# Exploring a nanobody interface with a ProQ/FinO domain protein

The target is a ProQ/FinO domain-containing protein from Enterobacteriaceae. Its site is mostly helical, with adjoining loops, and mixes aromatic, aliphatic and charged side chains.

Target sequence: MGRKTRSNRYKKIIQALSDRYPAAFSLTPYKVLPLHDGIYDEIFHDLGRIPPEYKKRIAFAVWWHRNRTSYLRAIAFGEHYRNLAGNRLERPSVESMRQARDELIRRGEWSKRMEKLHKVNTGRKNAANR

Starting nanobody (VHH): QVQLQESGGGLVQPGGSLRLSCAASGFTFSLQSMSWVRQAPGEGREWVSSIYFRGDDTYYDDSVKGRFTIARDNVKNTLYLLMDSLKSDDTAVYYCTTGLYLGGIFLTFGVWGQGTQVTVSS

Modelled complex:
Amino acid sequence: MGRKTRSNRYKKIIQALSDRYPAAFSLTPYKVLPLHDGIYDEIFHDLGRIPPEYKKRIAFAVWWHRNRTSYLRAIAFGEHYRNLAGNRLERPSVESMRQARDELIRRGEWSKRMEKLHKVNTGRKNAANR
Amino acid sequence: QVQLQESGGGLVQPGGSLRLSCAASGFTFSLQSMSWVRQAPGEGREWVSSIYFRGDDTYYDDSVKGRFTIARDNVKNTLYLLMDSLKSDDTAVYYCTTGLYLGGIFLTFGVWGQGTQVTVSS
């Protein structure tokens, strides 16, 4: 848990992003989806010209969101990346899925049930990528 | 324990080439956008290049565009900077960091290496 004031600011920004882009952002853990590589560029293209300080705040909030336990869980289970419009793109690589699992293990947020699901999802992706 | 460790610096003549490596450990490297930043003697830190975590989305400072190539290997957890056509102005300590370049602003998310010295002299 970082600084309480900073975390509250990030949550407010992600809430505002979810209001504007409900197909891509949510604070609700089970609704959190992986975000496309270029999501920052898409957000700032759509918002247009904004002061650099607000751009920084948004970028840090999105970075914070992508490091949440719920986000890493979505990666570990191979949920499709979404662009800003909510379109399904590719699934995370097997290596990204494994690294998300390893981080969740380190946080104490991984269970035997999750391991079974992860193995199924990584096995399916390995077969598809051959 | 989160670490970034640069290597591959050295002394090279103008027009020469170097390949920098940055070995990452202790975090989800394959999920992070990564950047190279350099610092010449007596100067502030200068953003060089960024790469997004999955992709072909690469960005370069105008002073290095066409000469430098950023790359990553998410299996080996390694970031690279391939430097060609080196000039004396490229002399600096080169750092890797978690971060990205957004519309005129470089942002670091706070993981830094110790740096590797690149010296270009005739």
């Amino acid at each position: 848990m970082g600084r309480k004031t900073r975390s509250n600011r990030y949550k407010k920004i992600i809430q505002a992003l979810s209001d504007r882009y409900p197909a891509a952002f949510s604070l609700t853990p089970y609704k959190v989806l992986p975000l496309h590589d270029g999501i920052y560029d898409e957000i700032f293209h759509d918002l247009g010209r904004i002061p650099p300080e607000y751009k920084k705040r948004i970028a840090f909030a999105v970075w914070w969101h992508r490091n949440r336990t719920s986000y890493l869980r979505a990666i570990a289970f191979g949920e499709h990346y979404r662009n800003l419009a909510g379109n399904r793109l590719e699934r995370p690589s097997v290596e990204s899925m494994r690294q998300a699992r390893d981080e969740l293990i380190r946080r104490g947020e991984w269970s035997k049930r999750m391991e079974k699901l992860h193995k199924v999802n990584t096995g399916r992706k390995n077969a598809a990528n051959r | 324990q989160v670490q970034l460790q640069e290597s591959g610096g050295g002394l090279v003549q103008p027009g020469g080439s170097l390949r920098l490596s940055c070995a990452a450990s202790g975090f989800t490297f394959s999920l992070q956008s990564m950047s190279w930043v350099r610092q010449a003697p007596g100067e502030g830190r200068e953003w060089v290049s960024s790469i997004y975590f999955r992709g072909d989305d690469t960005y370069y400072d105008d002073s290095v565009k066409g000469r430098f190539t950023i790359a990553r290997d998410n299996v080996k957890n390694t970031l690279y900077l391939l430097m060609d056509s080196l000039k004396s102005d490229d002399t600096a300590v080169y750092y890797c960091t978690t971060g990205l370049y957004l519309g005129g602003i470089f942002l670091t998310f706070g993981v830094w290496g110790q740096g590797t010295q690149v010296t270009v002299s005739s």

Numbering is sequential along each chain and follows no antibody scheme. However believable they seem, all the structures and binding effects here are computed, not measured. Each design is made from the best so far, called the parent, and mutations are always in the binder.

## Design 1

Q: I'm deciding whether to order the Tyr52→Phe, Leu100→Lys variant. Does it bind better or worse than the parent?

A: Far worse; predicted binding drops. In the parent, CDR2 Tyr52 rests against target Asp37 and hydrogen-bonds to target Asp41, while CDR3 Leu100 meets target Tyr40. The variant cannot be placed reliably. Losing the hydroxyl, putting charge at a nonpolar contact, or both could be responsible.

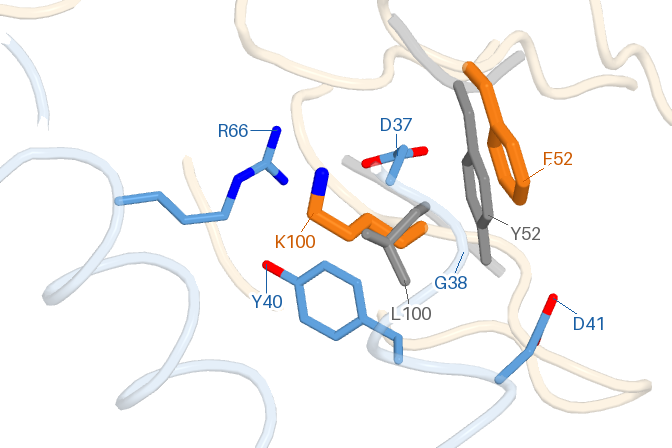
Tyr52→Phe and Leu100→Lys near target Asp37, Tyr40 and Asp41, with old side chains gray, new ones orange and target residues blue. The close-ups each come from a single predicted structure, whose polar contacts are dashed; some don't hold up in repeat predictions, and the text doesn't count them.

## Design 2

Q: If I introduce Leu31→His and Leu107→Glu, does binding go down?

A: Yes, it is predicted to drop sharply. CDR1 Leu31 normally nestles against target Ile75 and Ser96, and CDR3 Leu107 lies along target Lys56. Both replacements are more polar, which may spoil this packing, but no dependable structure emerges to show it.

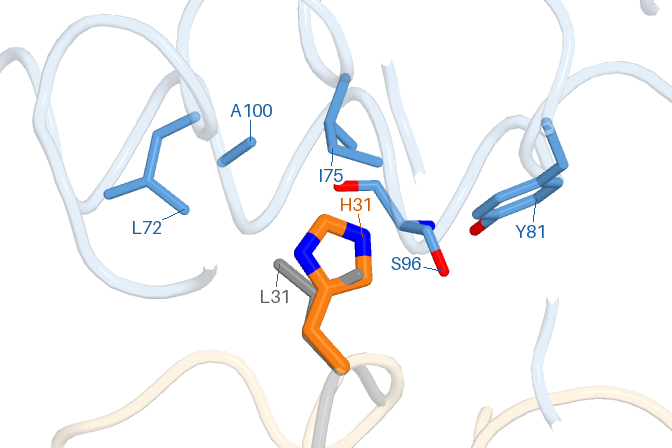
Leu31→His, laid onto the parent's pose, near target Leu72, Ile75 and Ser96.

## Design 3

Q: Which binds more strongly, the parent or a variant with Ile105→Met and Phe109→Ile?

A: The parent, by a wide predicted margin. In its CDR3, Ile105 only grazes target Pro52 and Lys55, whereas Phe109 sits against target Phe60 and Trp63. The lost aromatic ring seems the likelier cause, though the mutations come together and the variant's pose is uncertain.

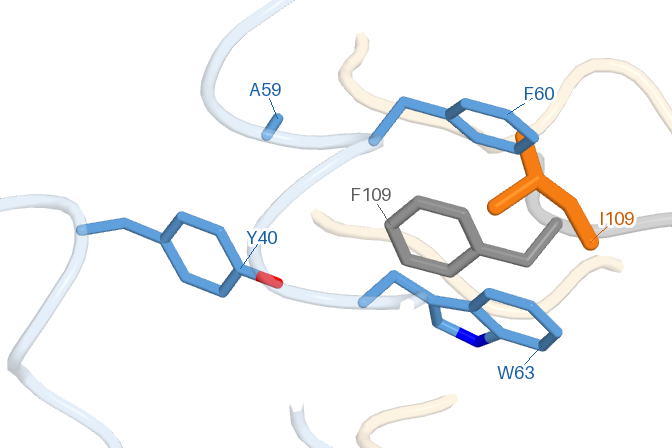
Phe109→Ile beside target Tyr40, Ala59, Phe60 and Trp63.

## Design 4

Q: Does Leu107→Ile leave binding unchanged?

A: No, predicted binding goes up greatly. The side chain's contact moves from target Lys56 to target Ala59, and binder Gly103 gains a backbone hydrogen bond to target Lys55. Isoleucine is still hydrophobic but branches closer to the backbone, which may seat CDR3 better along this helix. This design becomes the parent.

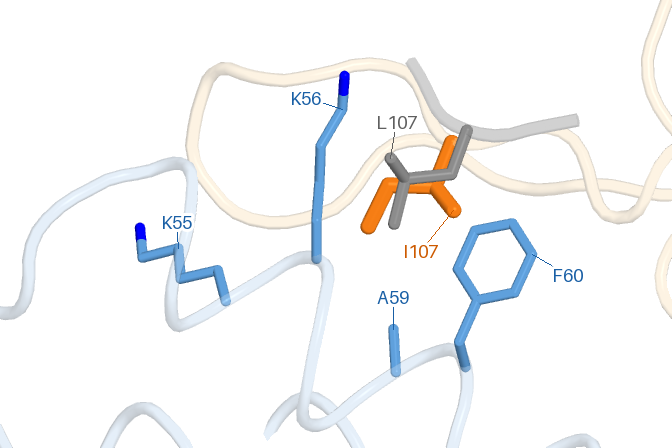
Leu107→Ile beside target Lys55, Lys56, Ala59 and Phe60.

## Design 5

Q: If we make Tyr52→Lys and Asp57→Ser, do we lose affinity?

A: No, we are predicted to gain it. Lys52 keeps the contact with target Asp37 and replaces tyrosine's hydrogen bond to target Asp41 with a salt bridge. Ser57 makes no lasting contact, but removes a negative charge near target Asp37. Both changes plausibly suit this acidic patch, although binder Leu31 loses touch with target Ser96. Both are carried forward.

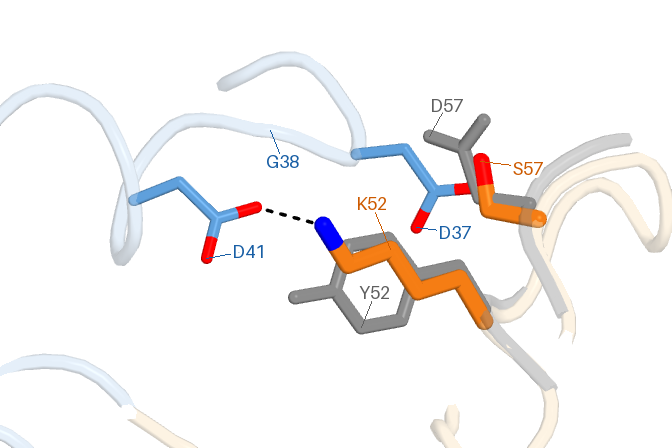
Tyr52→Lys and Asp57→Ser near target Asp37 and Asp41.

## Design 6

Q: Would a variant with Lys52→Gly and Asp56→Arg bind better or worse than the parent?

A: Neither; predicted binding is about the same. Gly52 gives up the salt bridge to target Asp41 and scarcely reaches target Asp37. Arg56 exchanges a like-charge encounter with that Asp37 for a salt bridge to target Glu90. Packing also shifts around binder Leu31, Arg54 and Ile107, so gains and losses may cancel. The parent stays.

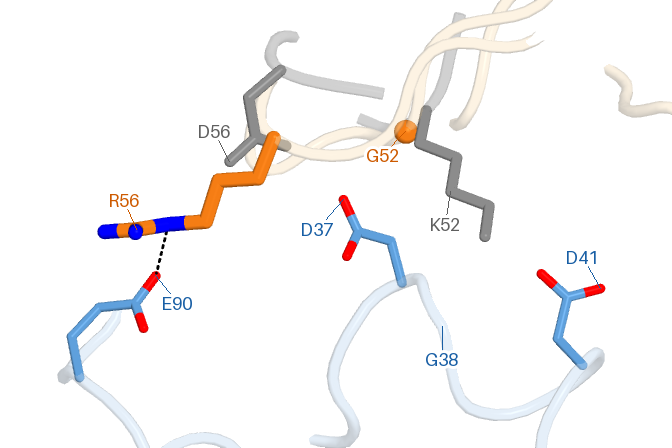
Lys52→Gly and Asp56→Arg near target Asp37, Asp41 and Glu90.

## Design 7

Q: So if I introduce Ile105→Met and Phe109→Ile into the current parent, does binding go down?

A: Yes, computed binding drops steeply, as it does in Design 3. Met105 still meets target Lys55 but loses target Pro52, and Ile109 keeps target Phe60 and Trp63 but loses target Ala59. The backbone hydrogen bond from binder Gly103 to target Lys55 also disappears. Both replacements are hydrophobic, which suggests that shape matters here too.

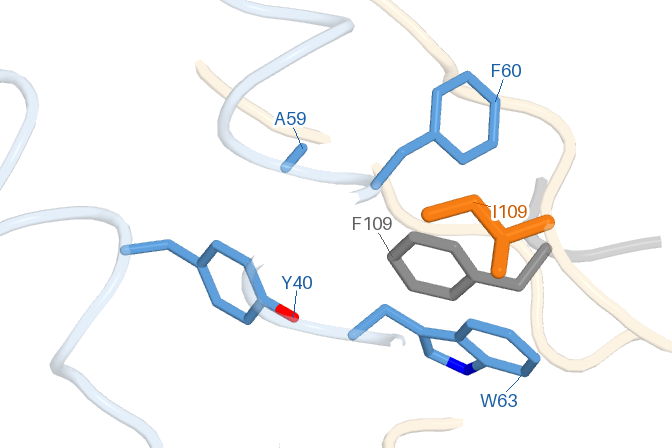
Phe109→Ile with target Ala59, Phe60 and Trp63.

## Design 8

Q: Rank Phe109→Lys against the parent: which binds more strongly?

A: The parent is predicted to be far stronger. Phe109 contacts target Ala59, Phe60 and Trp63, of which lysine retains only Trp63. New contacts from binder Leu31 and Ile107 do not compensate. This single mutation isolates position 109, where a flexible, charged chain seems a poor substitute for a flat ring on an aromatic surface.

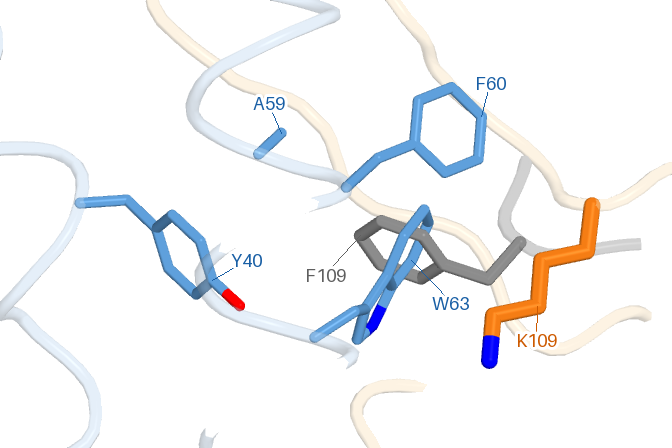
Phe109→Lys beside target Tyr40, Ala59, Phe60 and Trp63.

## Design 9

Q: Do Asp56→Ser and Thr108→Asp leave binding unchanged?

A: No, modelled binding goes up. Ser56 has no persistent partner, but removes another negative charge beside target Asp37. CDR3 position 108 only brushes target Phe60, before and after. Elsewhere, binder Leu31 gains a backbone hydrogen bond to target Arg66 and regains target Ser96, and binder Arg54 reaches target His36. Binder Lys52 loses its salt bridge, and binder Leu102 leaves target Phe44. Reduced repulsion is a plausible explanation, though neither mutation is tried alone. Both join the parent.

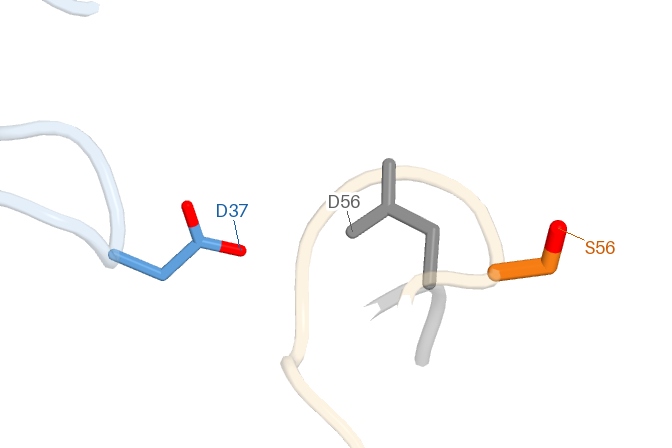
Asp56→Ser beside target Asp37.

## Design 10

Q: If we make Phe29→His, do we lose affinity?

A: Yes, predicted affinity falls a long way, and no trustworthy pose remains. In the parent, CDR1 Phe29 makes a backbone hydrogen bond to target Gln99. Histidine could do that too, so the contact does not explain the loss. Perhaps the nonpolar ring supports the loop's shape.

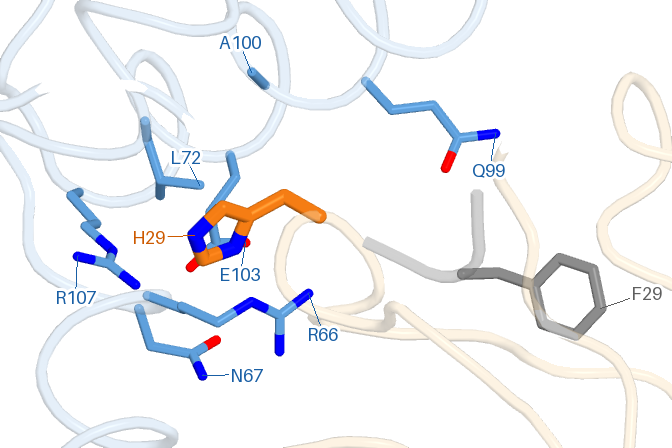
Phe29→His, laid onto the parent's pose, near target Leu72, Gln99 and Glu103.

## Design 11

Q: I'm considering ordering Ser30→Asn with Lys52→Asn. Is binding better or worse than the parent's?

A: Worse; binding is expected to drop. CDR1 Ser30 hydrogen-bonds through its side chain to target Ser96 and Gln99. Asn30 touches both but keeps only the backbone bond to Gln99, and binder Asn74 loses its own bond to that residue. Asn52 retains lysine's contact with target Asp37 and adds a hydrogen bond there, apparently too little to offset the losses.

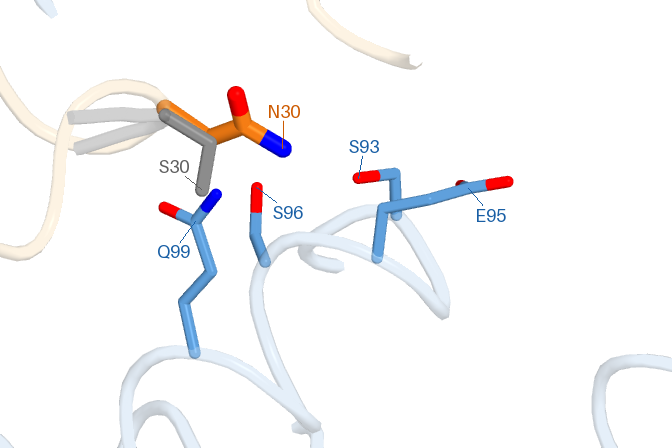
Ser30→Asn near target Glu95, Ser96 and Gln99.

## Design 12

Q: If I introduce Thr98→Val and Phe109→Asn, does binding go down?

A: Yes, the predicted drop is large, and the complex cannot be modelled with confidence. CDR3 Thr98 has no regular target partner, whereas Phe109 in this parent touches target Tyr40, Ala59, Phe60 and Trp63. A small polar amide probably cannot cover that surface, though Val98 may contribute indirectly.

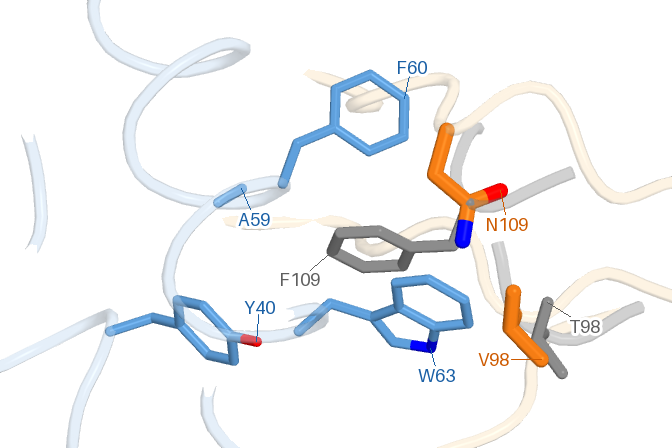
Phe109→Asn and Thr98→Val with target Tyr40, Phe60 and Trp63.

## Design 13

Q: Rank Ile107→Val plus Phe109→Trp against the parent: which is stronger?

A: The parent is predicted to bind more strongly. Val107 meets target Ala59 and Phe60, as isoleucine does. Trp109 keeps target Tyr40, Phe60 and Trp63 but loses target Ala59. The loss is milder than in the other designs that alter position 109, perhaps because an aromatic ring remains. Either the bulkier ring or the shorter valine could fit less snugly.

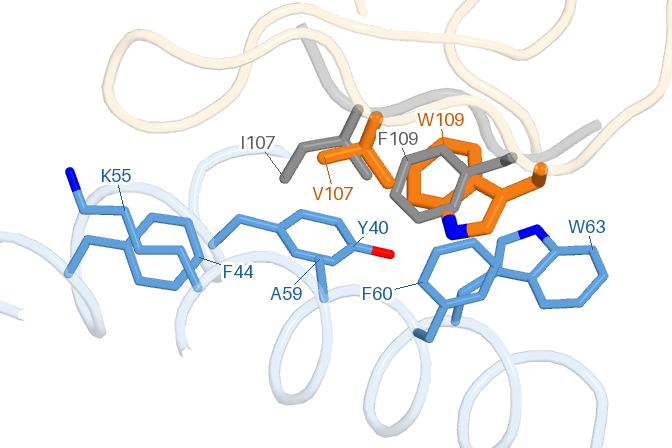
Phe109→Trp and Ile107→Val near target Tyr40, Ala59, Phe60 and Trp63.

## Design 14

Q: Do Leu31→Asp and Lys52→Asn leave binding unchanged?

A: No, computed binding goes down heavily, leaving no reliable pose. In the parent, Leu31 lies against target Ile75 and Ser96 and makes a backbone bond to target Arg66, while Lys52 touches target Asp37. Design 11 carries Asn52 with a smaller loss, so charge beside the nonpolar target Ile75 is the likelier problem.

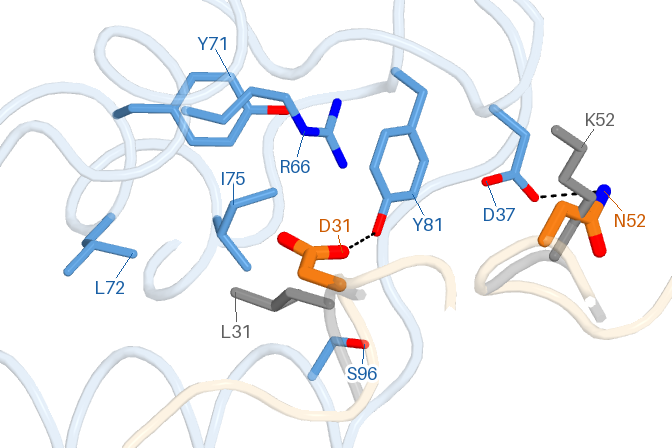
Leu31→Asp and Lys52→Asn with target Asp37, Arg66, Ile75 and Ser96.

## Design 15

Q: If we make Ser30→Asn and Arg54→His, do we lose affinity?

A: Yes, predicted affinity falls. Asn30 again forfeits serine's side-chain hydrogen bonds. In CDR2, His54 replaces arginine's salt bridges to target Asp37 and Glu90 with hydrogen bonds and no longer reaches target Leu89. Shorter and mostly neutral, histidine may suit these acids less well. Binder Lys52 regains its salt bridge to target Asp41 without rescuing the design, and either mutation could account for the loss.

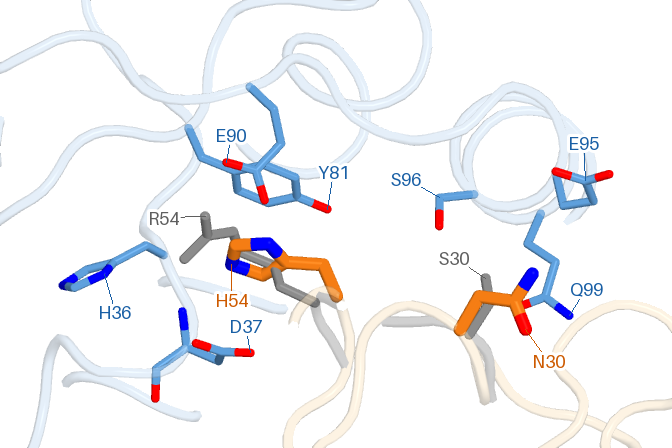
Arg54→His and Ser30→Asn near target Asp37, Glu90, Ser96 and Gln99.

## Design 16

Q: Would a variant with Gln32→Asn and Asp108→Phe bind better or worse than the parent?

A: Far worse, according to the prediction. CDR1 Gln32 lightly touches target Trp63, Arg66 and Asn67, and the shorter asparagine misses Asn67. Position 108 still only skims target Phe60. Binder Gly103 loses a backbone hydrogen bond to target Asp41, while binder Leu102 and Ile107 gain packing. These modest changes do not explain so large a loss.

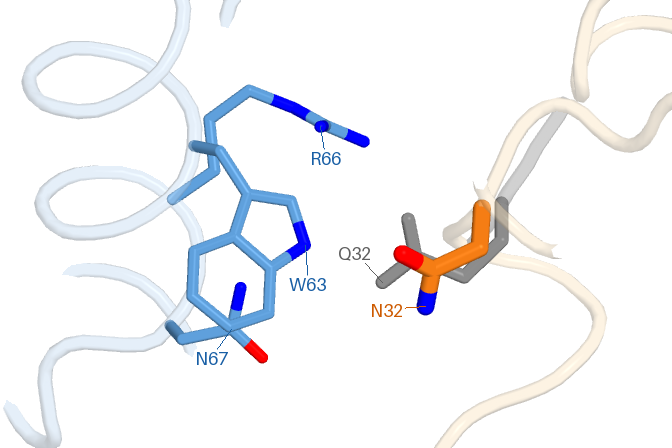
Gln32→Asn near target Trp63, Arg66 and Asn67.

## What this target wants

Design 9 is the best overall, with a confidently modelled interface and far better predicted binding than the start. It carries Tyr52→Lys, Asp56→Ser, Asp57→Ser, Leu107→Ile and Thr108→Asp.

Final sequence: QVQLQESGGGLVQPGGSLRLSCAASGFTFSLQSMSWVRQAPGEGREWVSSIKFRGSSTYYDDSVKGRFTIARDNVKNTLYLLMDSLKSDDTAVYYCTTGLYLGGIFIDFGVWGQGTQVTVSS

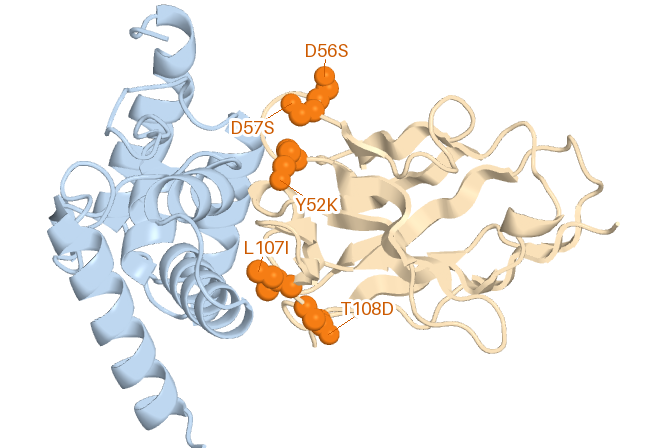
The whole final complex, with the target pale blue, the binder pale orange and side chains that differ from the start as orange spheres.

In CDR3, the predictions favor closely fitting hydrophobic side chains: Phe109 against target Tyr40, Ala59, Phe60 and Trp63, and Ile107 against target Ala59 and Phe60. Binder Ile105 and the Gly103 backbone extend this contact to target Lys55.

In CDR2, they favor positive or neutral residues facing target Asp37, Asp41 and Glu90. That means Lys52, a salt-bridging Arg54, and serines at 56 and 57, although this evidence comes from paired mutations. In CDR1, they favor keeping Phe29, a small hydroxyl at 30 for target Ser96 and Gln99, and nonpolar Leu31 against target Ile75.

The predictions argue against acidic residues at binder positions 56 and 57, histidine at 29, asparagine at 30, polar or charged replacements at 31, and losing the aromatic ring at 109.